Reading a minibinder optimization against a bacterial DUF2914 domain, one change at a time

The target is a DUF2914 domain-containing protein from bacteria, and the binder is a 92-residue minibinder with four helices joined by loops. Everything below, poses and outcomes alike, is a computed prediction scored from a modelled interface; nothing has been measured in the lab.

Target sequence: MIILTGEQMFTIIGSMAIEIDEPIKVGAVFSRGEVRPVWFSWKGRQVKIKETAFTWKSREGRAVILHFSVTDGQGLYEVCYNKESLGWRITKSEEQ

Starting binder: NPVEEKVEEIKKVIGILSAEETLKEAEELYEAVENSEIFDDDELEIIKNHIKVIRMAVEEKDPKKKKIRTIAARFILDSIVKLVEQKIAENQ

Predicted complex (target, then binder):
């Protein structure tokens, strides 16, 4: 099976994007009902966010998921905040 | 299965798509998903909202920002693919 149901996704190796689904620690600013990540810890290192390329929302059941495409100037990452569980996860990494 | 075929096609090329190609692939997947009738209106609206964000990369005029947003648009297309695959698996 190339695609696993609900638990993992295969990414084509050599496309420079890596599929992930891991909890992470995130330093974020919560202000006026908005959330902005400024750093996260992943693989034993801290990634300082230089720029947020996009933000968007999705839903998983009743849970609102905030998605952030962020760069540290070296790579692009997608990190997600679940407004129901209050947890952060990293879901994509592509290092240049 | 047209939806599964489109998903597999996207996966082969997603890492090298321009912003414009990423938008085209997302719109073609949306059409296939809509025609399959396995998704309700709320689920289709979620996909439409992802496509609106991809379109922002196409419309970006600053070359430096467009380069970053193009890579981010590929992430968003992959998120659409994941949603579609999850739905297909749930219906089987």
């Amino acid at each position: 099976m190339i695609i696993l149901t609900g638990e993992q996704m295969f990414t084509i190796i050599g496309s420079m994007a890596i599929e992930i689904d891991e909890p992470i620690k995130v330093g974020a600013v919560f202000s006026r009902g908005e959330v902005r990540p400024v750093w996260f810890s992943w693989k034993g290192r801290q990634v300082k966010i230089k720029e947020t390329a996009f933000t968007w929302k999705s839903r998983e059941g009743r849970a609102v998921i905030l998605h952030f495409s962020v760069t540290d100037g070296q790579g692009l990452y997608e990190v997600c905040y679940n407004k129901e569980s209050l947890g952060w996860r990293i879901t994509k990494s592509e290092e240049q | 299965n047209p939806v599964e075929e489109k998903v597999e096609e996207i996966k082969k090329v997603i890492g090298i798509l321009s912003a414009e190609e990423t938008l085209k692939e997302a719109e073609e997947l949306y059409e296939a998903v809509e025609n399959s009738e396995i998704f309700d209106d709320d689920e289709l609206e979620i996909i439409k909202n992802h496509i609106k964000v991809i379109r922002m990369a196409v419309e970006e005029k600053d070359p430096k920002k467009k380069k970053i947003r193009t890579i981010a648009a590929r992430f968003i297309l992959d998120s659409i693919v994941k949603l579609v695959e999850q739905k297909i698996a749930e219906n089987q």

The starting design has no settled place on the target. The model folds it against the domain but isn't confident where it sits, so no contact of the starting binder can be trusted yet. That matters for the early steps, where the "before" side of each comparison is mostly blank. Each step below is made on the running best, which is the starting design until something replaces it.

Step 1 makes two changes near the end of helix 4: E to Q at position 85, which removes a negative charge, and A to V at position 89, which adds a little oily bulk. What the old residues touch can't be read from the unsettled pose. Predicted affinity is about the same, and the running best stays. The new pose is just as uncertain, so the contacts offer no explanation.

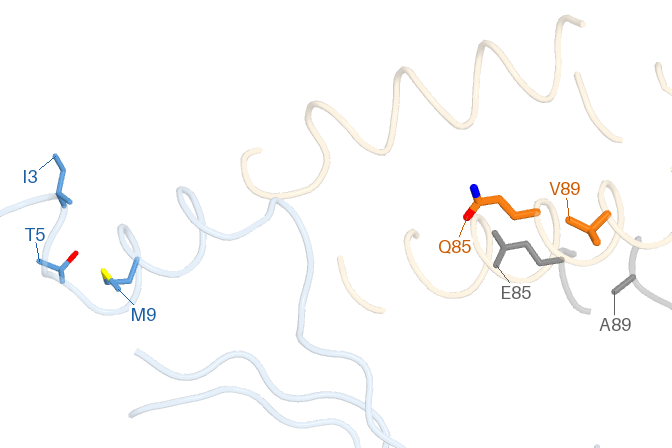
Close-up of E to Q at position 85 and A to V at position 89, with target residues I3, T5 and M9; the old side chains are gray, the new ones orange and the target blue. Only one of the repeated predictions is pictured each time, with dashes for its possible hydrogen bonds; the discussion ignores those that don't recur across predictions.

Step 2 also works on helix 4, with A to G at position 72 and E to I at position 85. Again, the old contacts are unknown. Predicted affinity hardly moves, and neither change is kept. In the new model G72 only grazes the target's F54, S69 and L76, while I85 has no lasting contact. Glycine has no side chain to offer, which probably explains how little it touches.

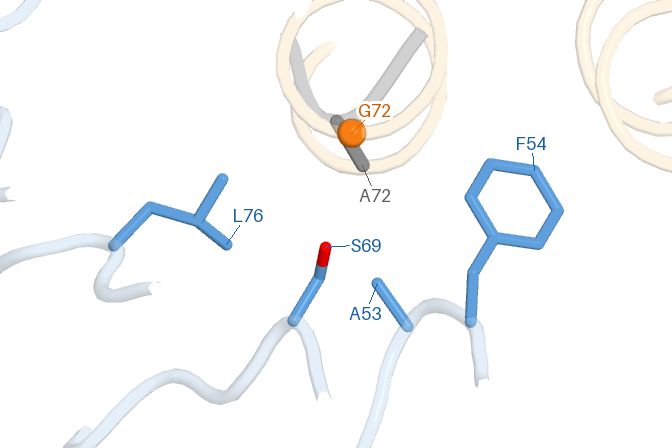
Close-up of A to G at position 72, with target residues A53, F54, S69 and L76.

Step 3 is a single change in helix 1, E to G at position 8, where the old residue's surroundings are equally unclear. Predicted affinity is essentially unchanged, so the starting design remains the running best. G8 makes no steady contact with the target, and a residue that isn't at the interface would be expected to matter little to it.

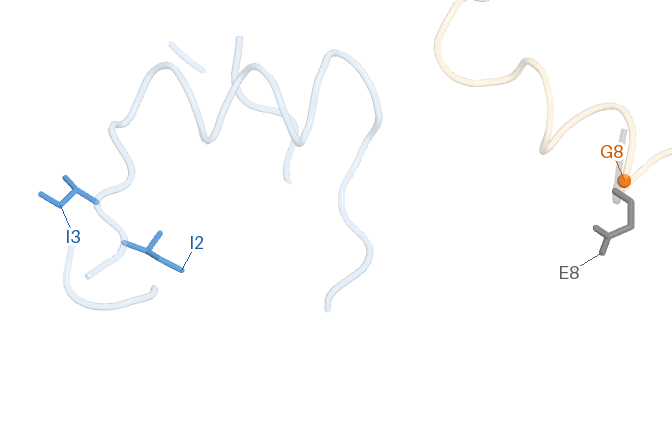
Close-up of E to G at position 8, with target residues I2 and I3.

Step 4 puts a negative charge at two places: G to E at position 15, in the loop after helix 1, and A to E at position 73, in helix 4. Neither old residue has a contact that can be read. Predicted affinity is lower, and the changes are dropped. The pose is still unsettled, so the contacts don't say why, or which of the two is responsible.

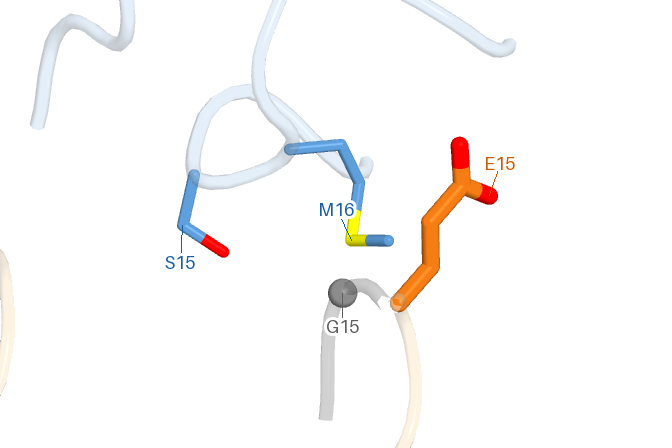
Close-up of G to E at position 15, with target residues S15 and M16.

Step 5 turns to helix 3, with V to I at position 53, one oily side chain for a slightly larger one. V53 has no readable contact beforehand. Predicted affinity is higher, and this design becomes the running best. I53 now packs against the target's F54 and W56. The likely reason is simple: a bit more greasy surface suits two aromatic side chains. With a trustworthy pose, old contacts can be read from here on.

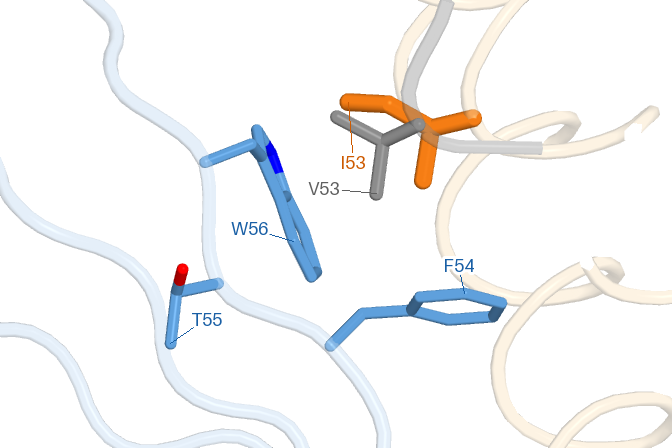
Close-up of V to I at position 53, with target residues F54, T55 and W56.

Step 6 changes I to V at position 16, in the loop after helix 1, and A to S at position 57, in helix 3. I16 has no steady contact with the target, while A57 rests against F54. Predicted affinity is level with before, and the running best stays. S57 still sits against F54, and V16 touches nothing, just as I16 did. Elsewhere, the binder's I68 lets go of the target's T71, at no visible cost.

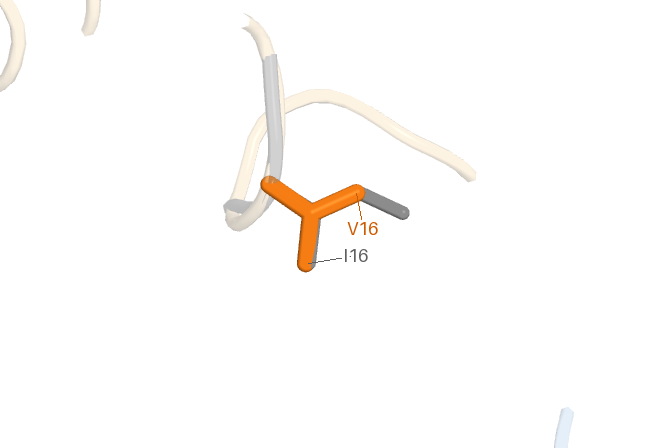
Close-up of I to V at position 16, the old binder laid onto the new pose, with no target residue close enough to be drawn.

Step 7 replaces two arginines in helix 4: R to M at position 69 and R to H at position 74. R69 hydrogen-bonds to the backbone of the target's A53 and lies against F54; R74 forms a salt bridge with E94. Predicted affinity is lower, and both arginines stay. The model loses confidence in the pose, so there are no new contacts to compare. Methionine can't carry arginine's charge and histidine is mostly neutral, so lost polar and charged contacts are a reasonable guess, though the two changes aren't separated.

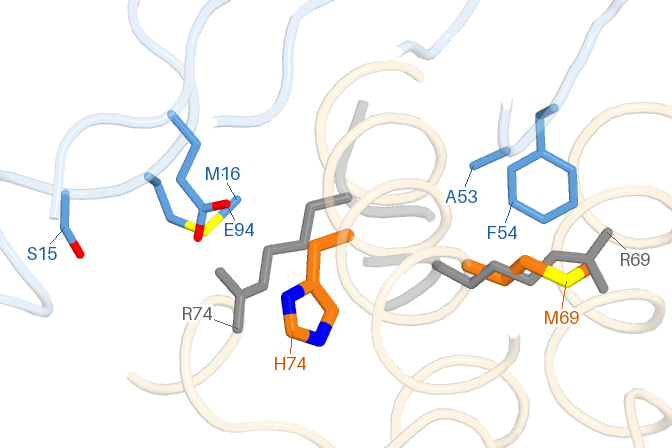
Close-up of R to M at position 69 and R to H at position 74, with target residues S15, M16, A53, F54 and E94.

Step 8 stays in helix 4, with F to P at position 75 and I to V at position 76. F75 is a busy residue, packing against the target's A17, L76, Y77, E78, K92 and E94, and I76 packs against F54 and W56. Predicted affinity is lower, and the running best holds. The pose is uncertain again. Proline fits poorly inside a helix and has no aromatic ring, so it is the natural suspect, but the pair was only tried together.

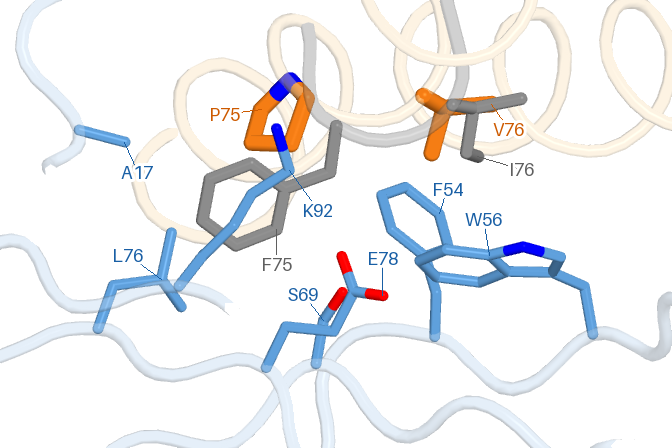
Close-up of F to P at position 75 and I to V at position 76, with target residues A17, F54, W56, S69, L76, E78 and K92.

Step 9 is H to W at position 50, in helix 3. H50 only brushes the target's W56. Predicted affinity is about where it was, and histidine stays. That is curious, because W50 packs against W56 and S58 and hydrogen-bonds to the backbone of K57. On paper it gains contacts, yet they bring no predicted benefit, and the model doesn't show why.

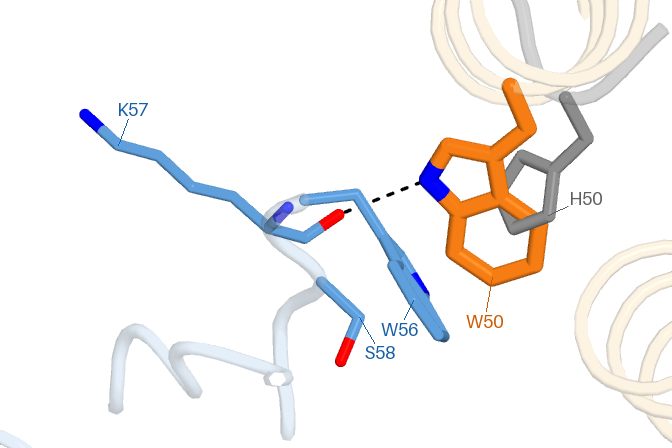
Close-up of H to W at position 50, with target residues W56, K57 and S58.

Step 10 returns to position 72 in helix 4, this time with A to K. A72 nestles against the target's F54. Predicted affinity is far lower, and the change is rejected. The pose is no longer confident. This is a single change, so the effect belongs to it: a long, charged side chain is probably a poor replacement for a small one facing an aromatic ring.

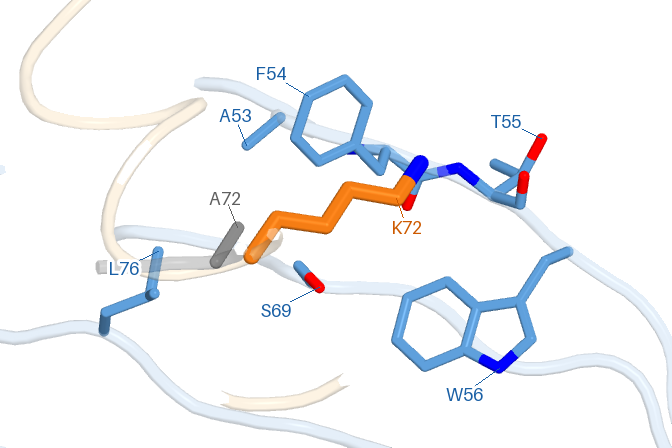
Close-up of A to K at position 72, the variant laid onto the earlier design's pose, with target residues A53, F54, T55, W56, S69 and L76.

Step 11 is I to Q at position 68, at the start of helix 4. I68 packs against the target's T71. Predicted affinity is lower, and isoleucine stays. Q68 sits in a pose the model doesn't trust. Trading an oily side chain for a polar one may be the problem, but the T71 contact alone is a weak explanation, since step 6 loses it without harm.

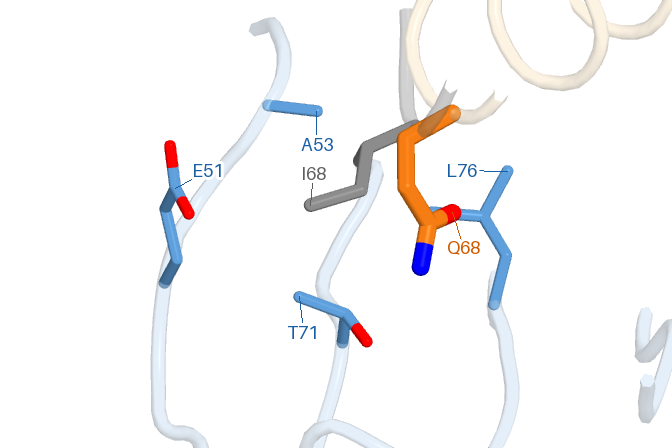
Close-up of I to Q at position 68, with target residues E51, A53, T71 and L76.

Step 12 makes two modest changes: F to Y at position 39, in the loop before helix 3, and S to T at position 79, in helix 4. Neither old residue holds a steady contact with the target. Predicted affinity is far higher, and this becomes the running best. T79 now packs against W56 and hydrogen-bonds to it, while Y39 still touches nothing. H50 also gains a hydrogen bond to the backbone of K57, and F75 reaches W56 and S69; I68 loses T71. Threonine keeps serine's hydroxyl and adds a methyl group, which may help it fill space beside W56. The contacts point to position 79, but the pair isn't split.

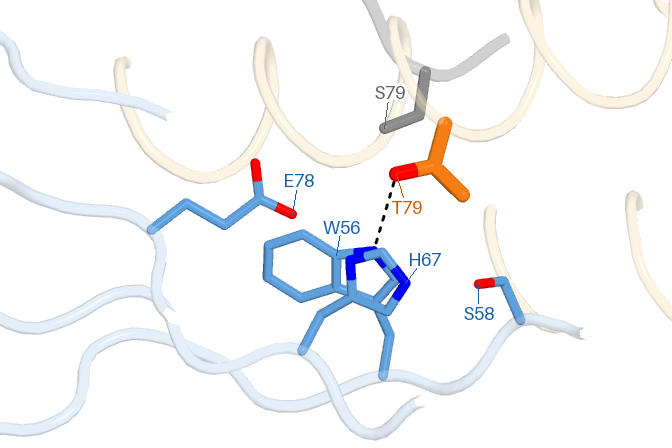
Close-up of S to T at position 79, with target residues W56, S58, H67 and E78.

Step 13 revisits the loop after helix 1, with I to Y at position 16. I16 has no steady target contact. Predicted affinity is practically the same, and the running best stays. Y16 does reach the target, packing against G14 and M16, but this seems to be contact at the edge that adds little.

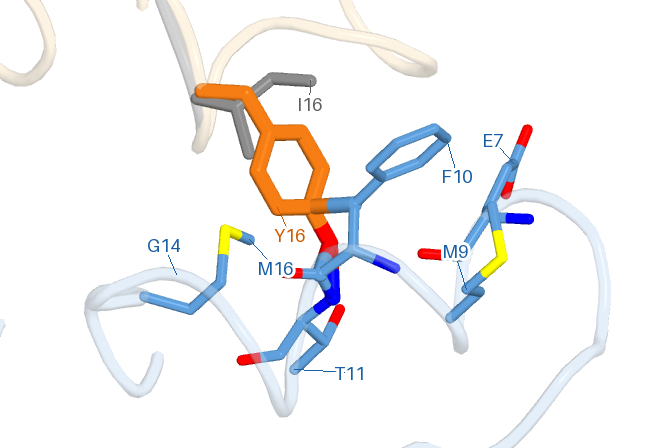
Close-up of I to Y at position 16, the old binder laid onto the new pose, with target residues E7, M9, F10, T11, G14 and M16.

Step 14 changes E to L at position 25, in helix 2, and E to D at position 43, in helix 3. Neither glutamate touches the target. Predicted affinity is higher, and both changes are carried forward. L25 and D43 make no steady contact either; the one visible gain is H50 packing against W56. The direct contacts don't explain the improvement, and credit can't be divided between the two.

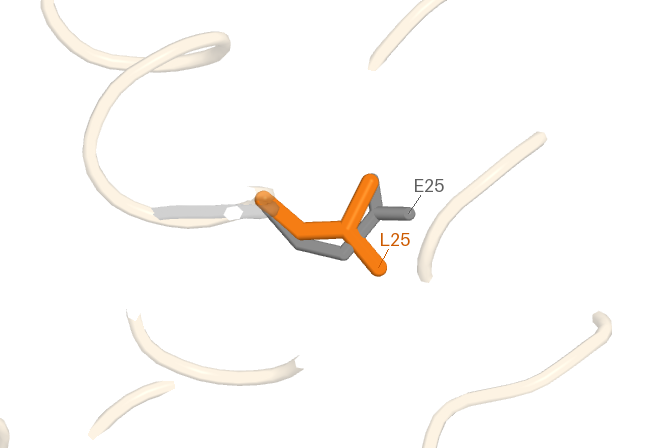
Close-up of E to L at position 25, with no target residue close enough to be drawn.

Step 15 combines H to W at position 50 with A to V at position 72. H50 packs against W56 and hydrogen-bonds to the backbone of K57; A72 packs against F54. Predicted affinity is far lower, and the running best stays. The whole pose shifts. V72 touches A53, F54 and L76, and F75 picks up F54 and E94, but W50 keeps only W56, I53 loses both F54 and W56, and M56 loses F54. Tryptophan at 50 is roughly neutral by itself in step 9, on an earlier background, so the extra bulk at 72 is the likelier culprit, though not a proven one.

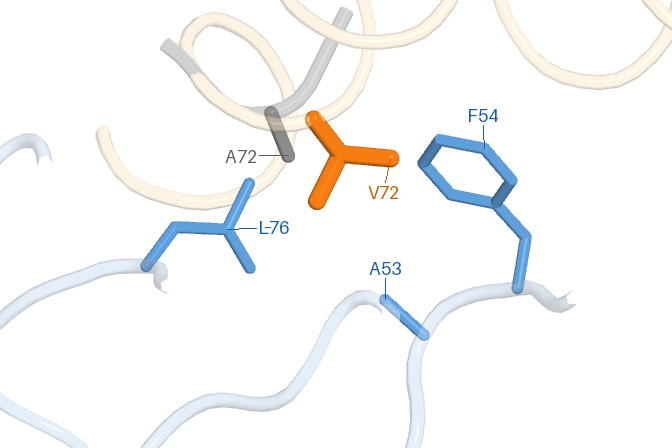
Close-up of A to V at position 72, the old binder laid onto the new pose, with target residues A53, F54 and L76.

Step 16 makes two changes in helix 4: R to K at position 74 and T to H at position 79. R74 now just grazes S15 and E94, while T79 packs against W56 and hydrogen-bonds to it. Predicted affinity is far lower, and neither change is kept. The new residues are not short of contacts: K74 packs against M16 and forms a salt bridge with E94, and H79 packs against W56 and E78 and hydrogen-bonds to E78 and K92. F75 also gains M16, S93 and E94. But H50 loses the K57 backbone, I53 loses W56 and A57 loses F54. Histidine's larger size at 79 may disturb these neighbors, though the pair leaves that open.

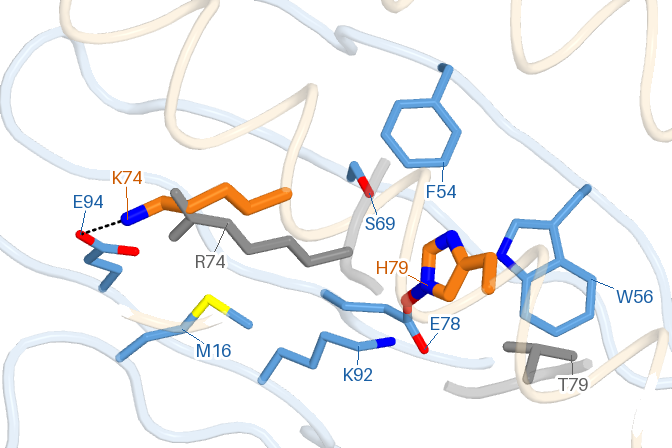
Close-up of T to H at position 79 and R to K at position 74, with target residues M16, F54, W56, S69, E78, K92 and E94.

Step 17 tries position 50 once more, with H to N. H50 packs against W56 and hydrogen-bonds to the backbone of K57. Predicted affinity is higher, and this design becomes the running best. N50 keeps both contacts, and nearby I46 now packs against the target's R59. A smaller, uncharged polar side chain seems to do the same job with less bulk.

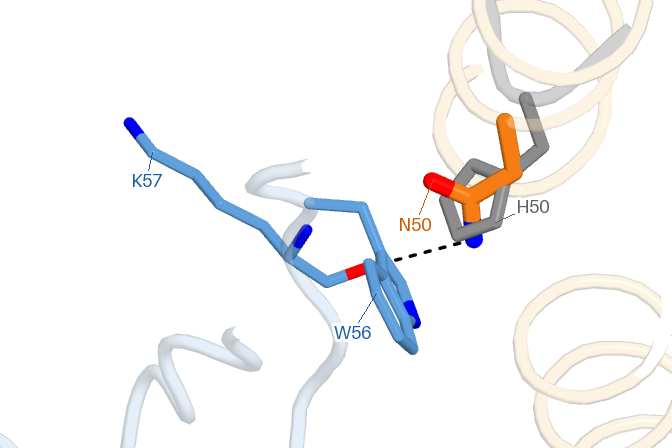
Close-up of H to N at position 50, with target residues W56 and K57.

Step 18 adds negative charge twice: N to D at position 50, in helix 3, and K to E at position 82, in helix 4. N50 has the contacts just described; K82 forms a salt bridge with the target's E19, although it also sits near the like-charged K92. Predicted affinity is lower, and the running best stays. D50 only skims W56 and K57, and E82 now faces E19, negative against negative. That repulsion is a likely part of the loss, but position 50 changes too.

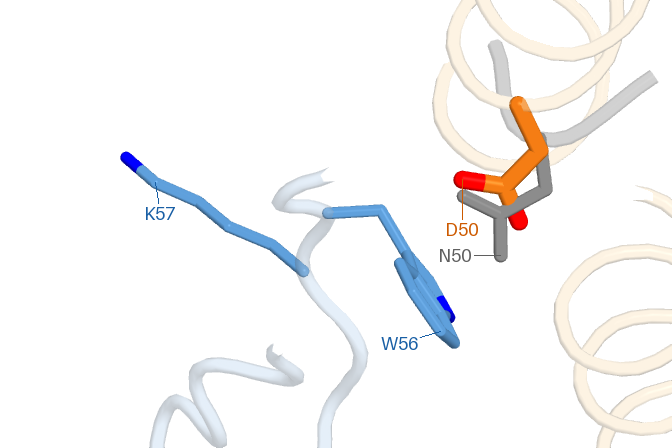
Close-up of N to D at position 50, with target residues W56 and K57.

So the overall best is the design from step 17, with predicted affinity far higher than the start. It carries L25, Y39, D43, N50, I53 and T79.

Final binder: NPVEEKVEEIKKVIGILSAEETLKLAEELYEAVENSEIYDDDDLEIIKNNIKIIRMAVEEKDPKKKKIRTIAARFILDTIVKLVEQKIAENQ

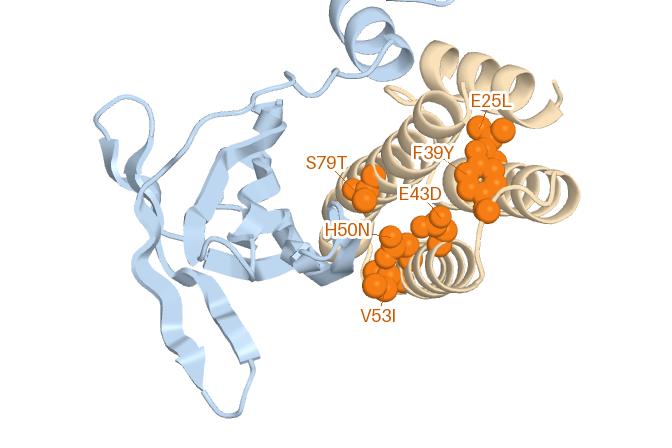
The whole final complex, target pale blue and binder pale orange, with the side chains that differ from the start as orange spheres.

What does this target want from a binder? The predictions favor two helices, 3 and 4, laid around the target's F54 and W56. Contact positions recur every three or four residues, as expected when one face of a helix meets a surface. On helix 3, I53 supplies oily surface to both aromatics, and M56 and A57 add to the packing on F54. Position 50 favors a compact, neutral polar residue: asparagine does better than histidine, tryptophan alone gains nothing, and aspartate comes with a loss, though in a pair.

On helix 4, keep position 72 small. Alanine is preferred, lysine is strongly disfavored, and valine appears in a pair that does badly. Keep the large aromatic at 75 and the oily residue at 76, threonine at 79, and arginine at 69 for the backbone of A53, remembering that the evidence at these four comes from paired changes.

Around that core, match charges: the model pairs D42 with R59, D78 with K92, and K82 with E19. D42 and D78 were never varied, so their value is inferred from contacts alone. Avoid negative charge facing E19, proline within helix 4, and bulk where the fit is tight. Finally, don't just count contacts: steps 9 and 16 both add some without raising predicted affinity, and step 14 improves with hardly any new ones.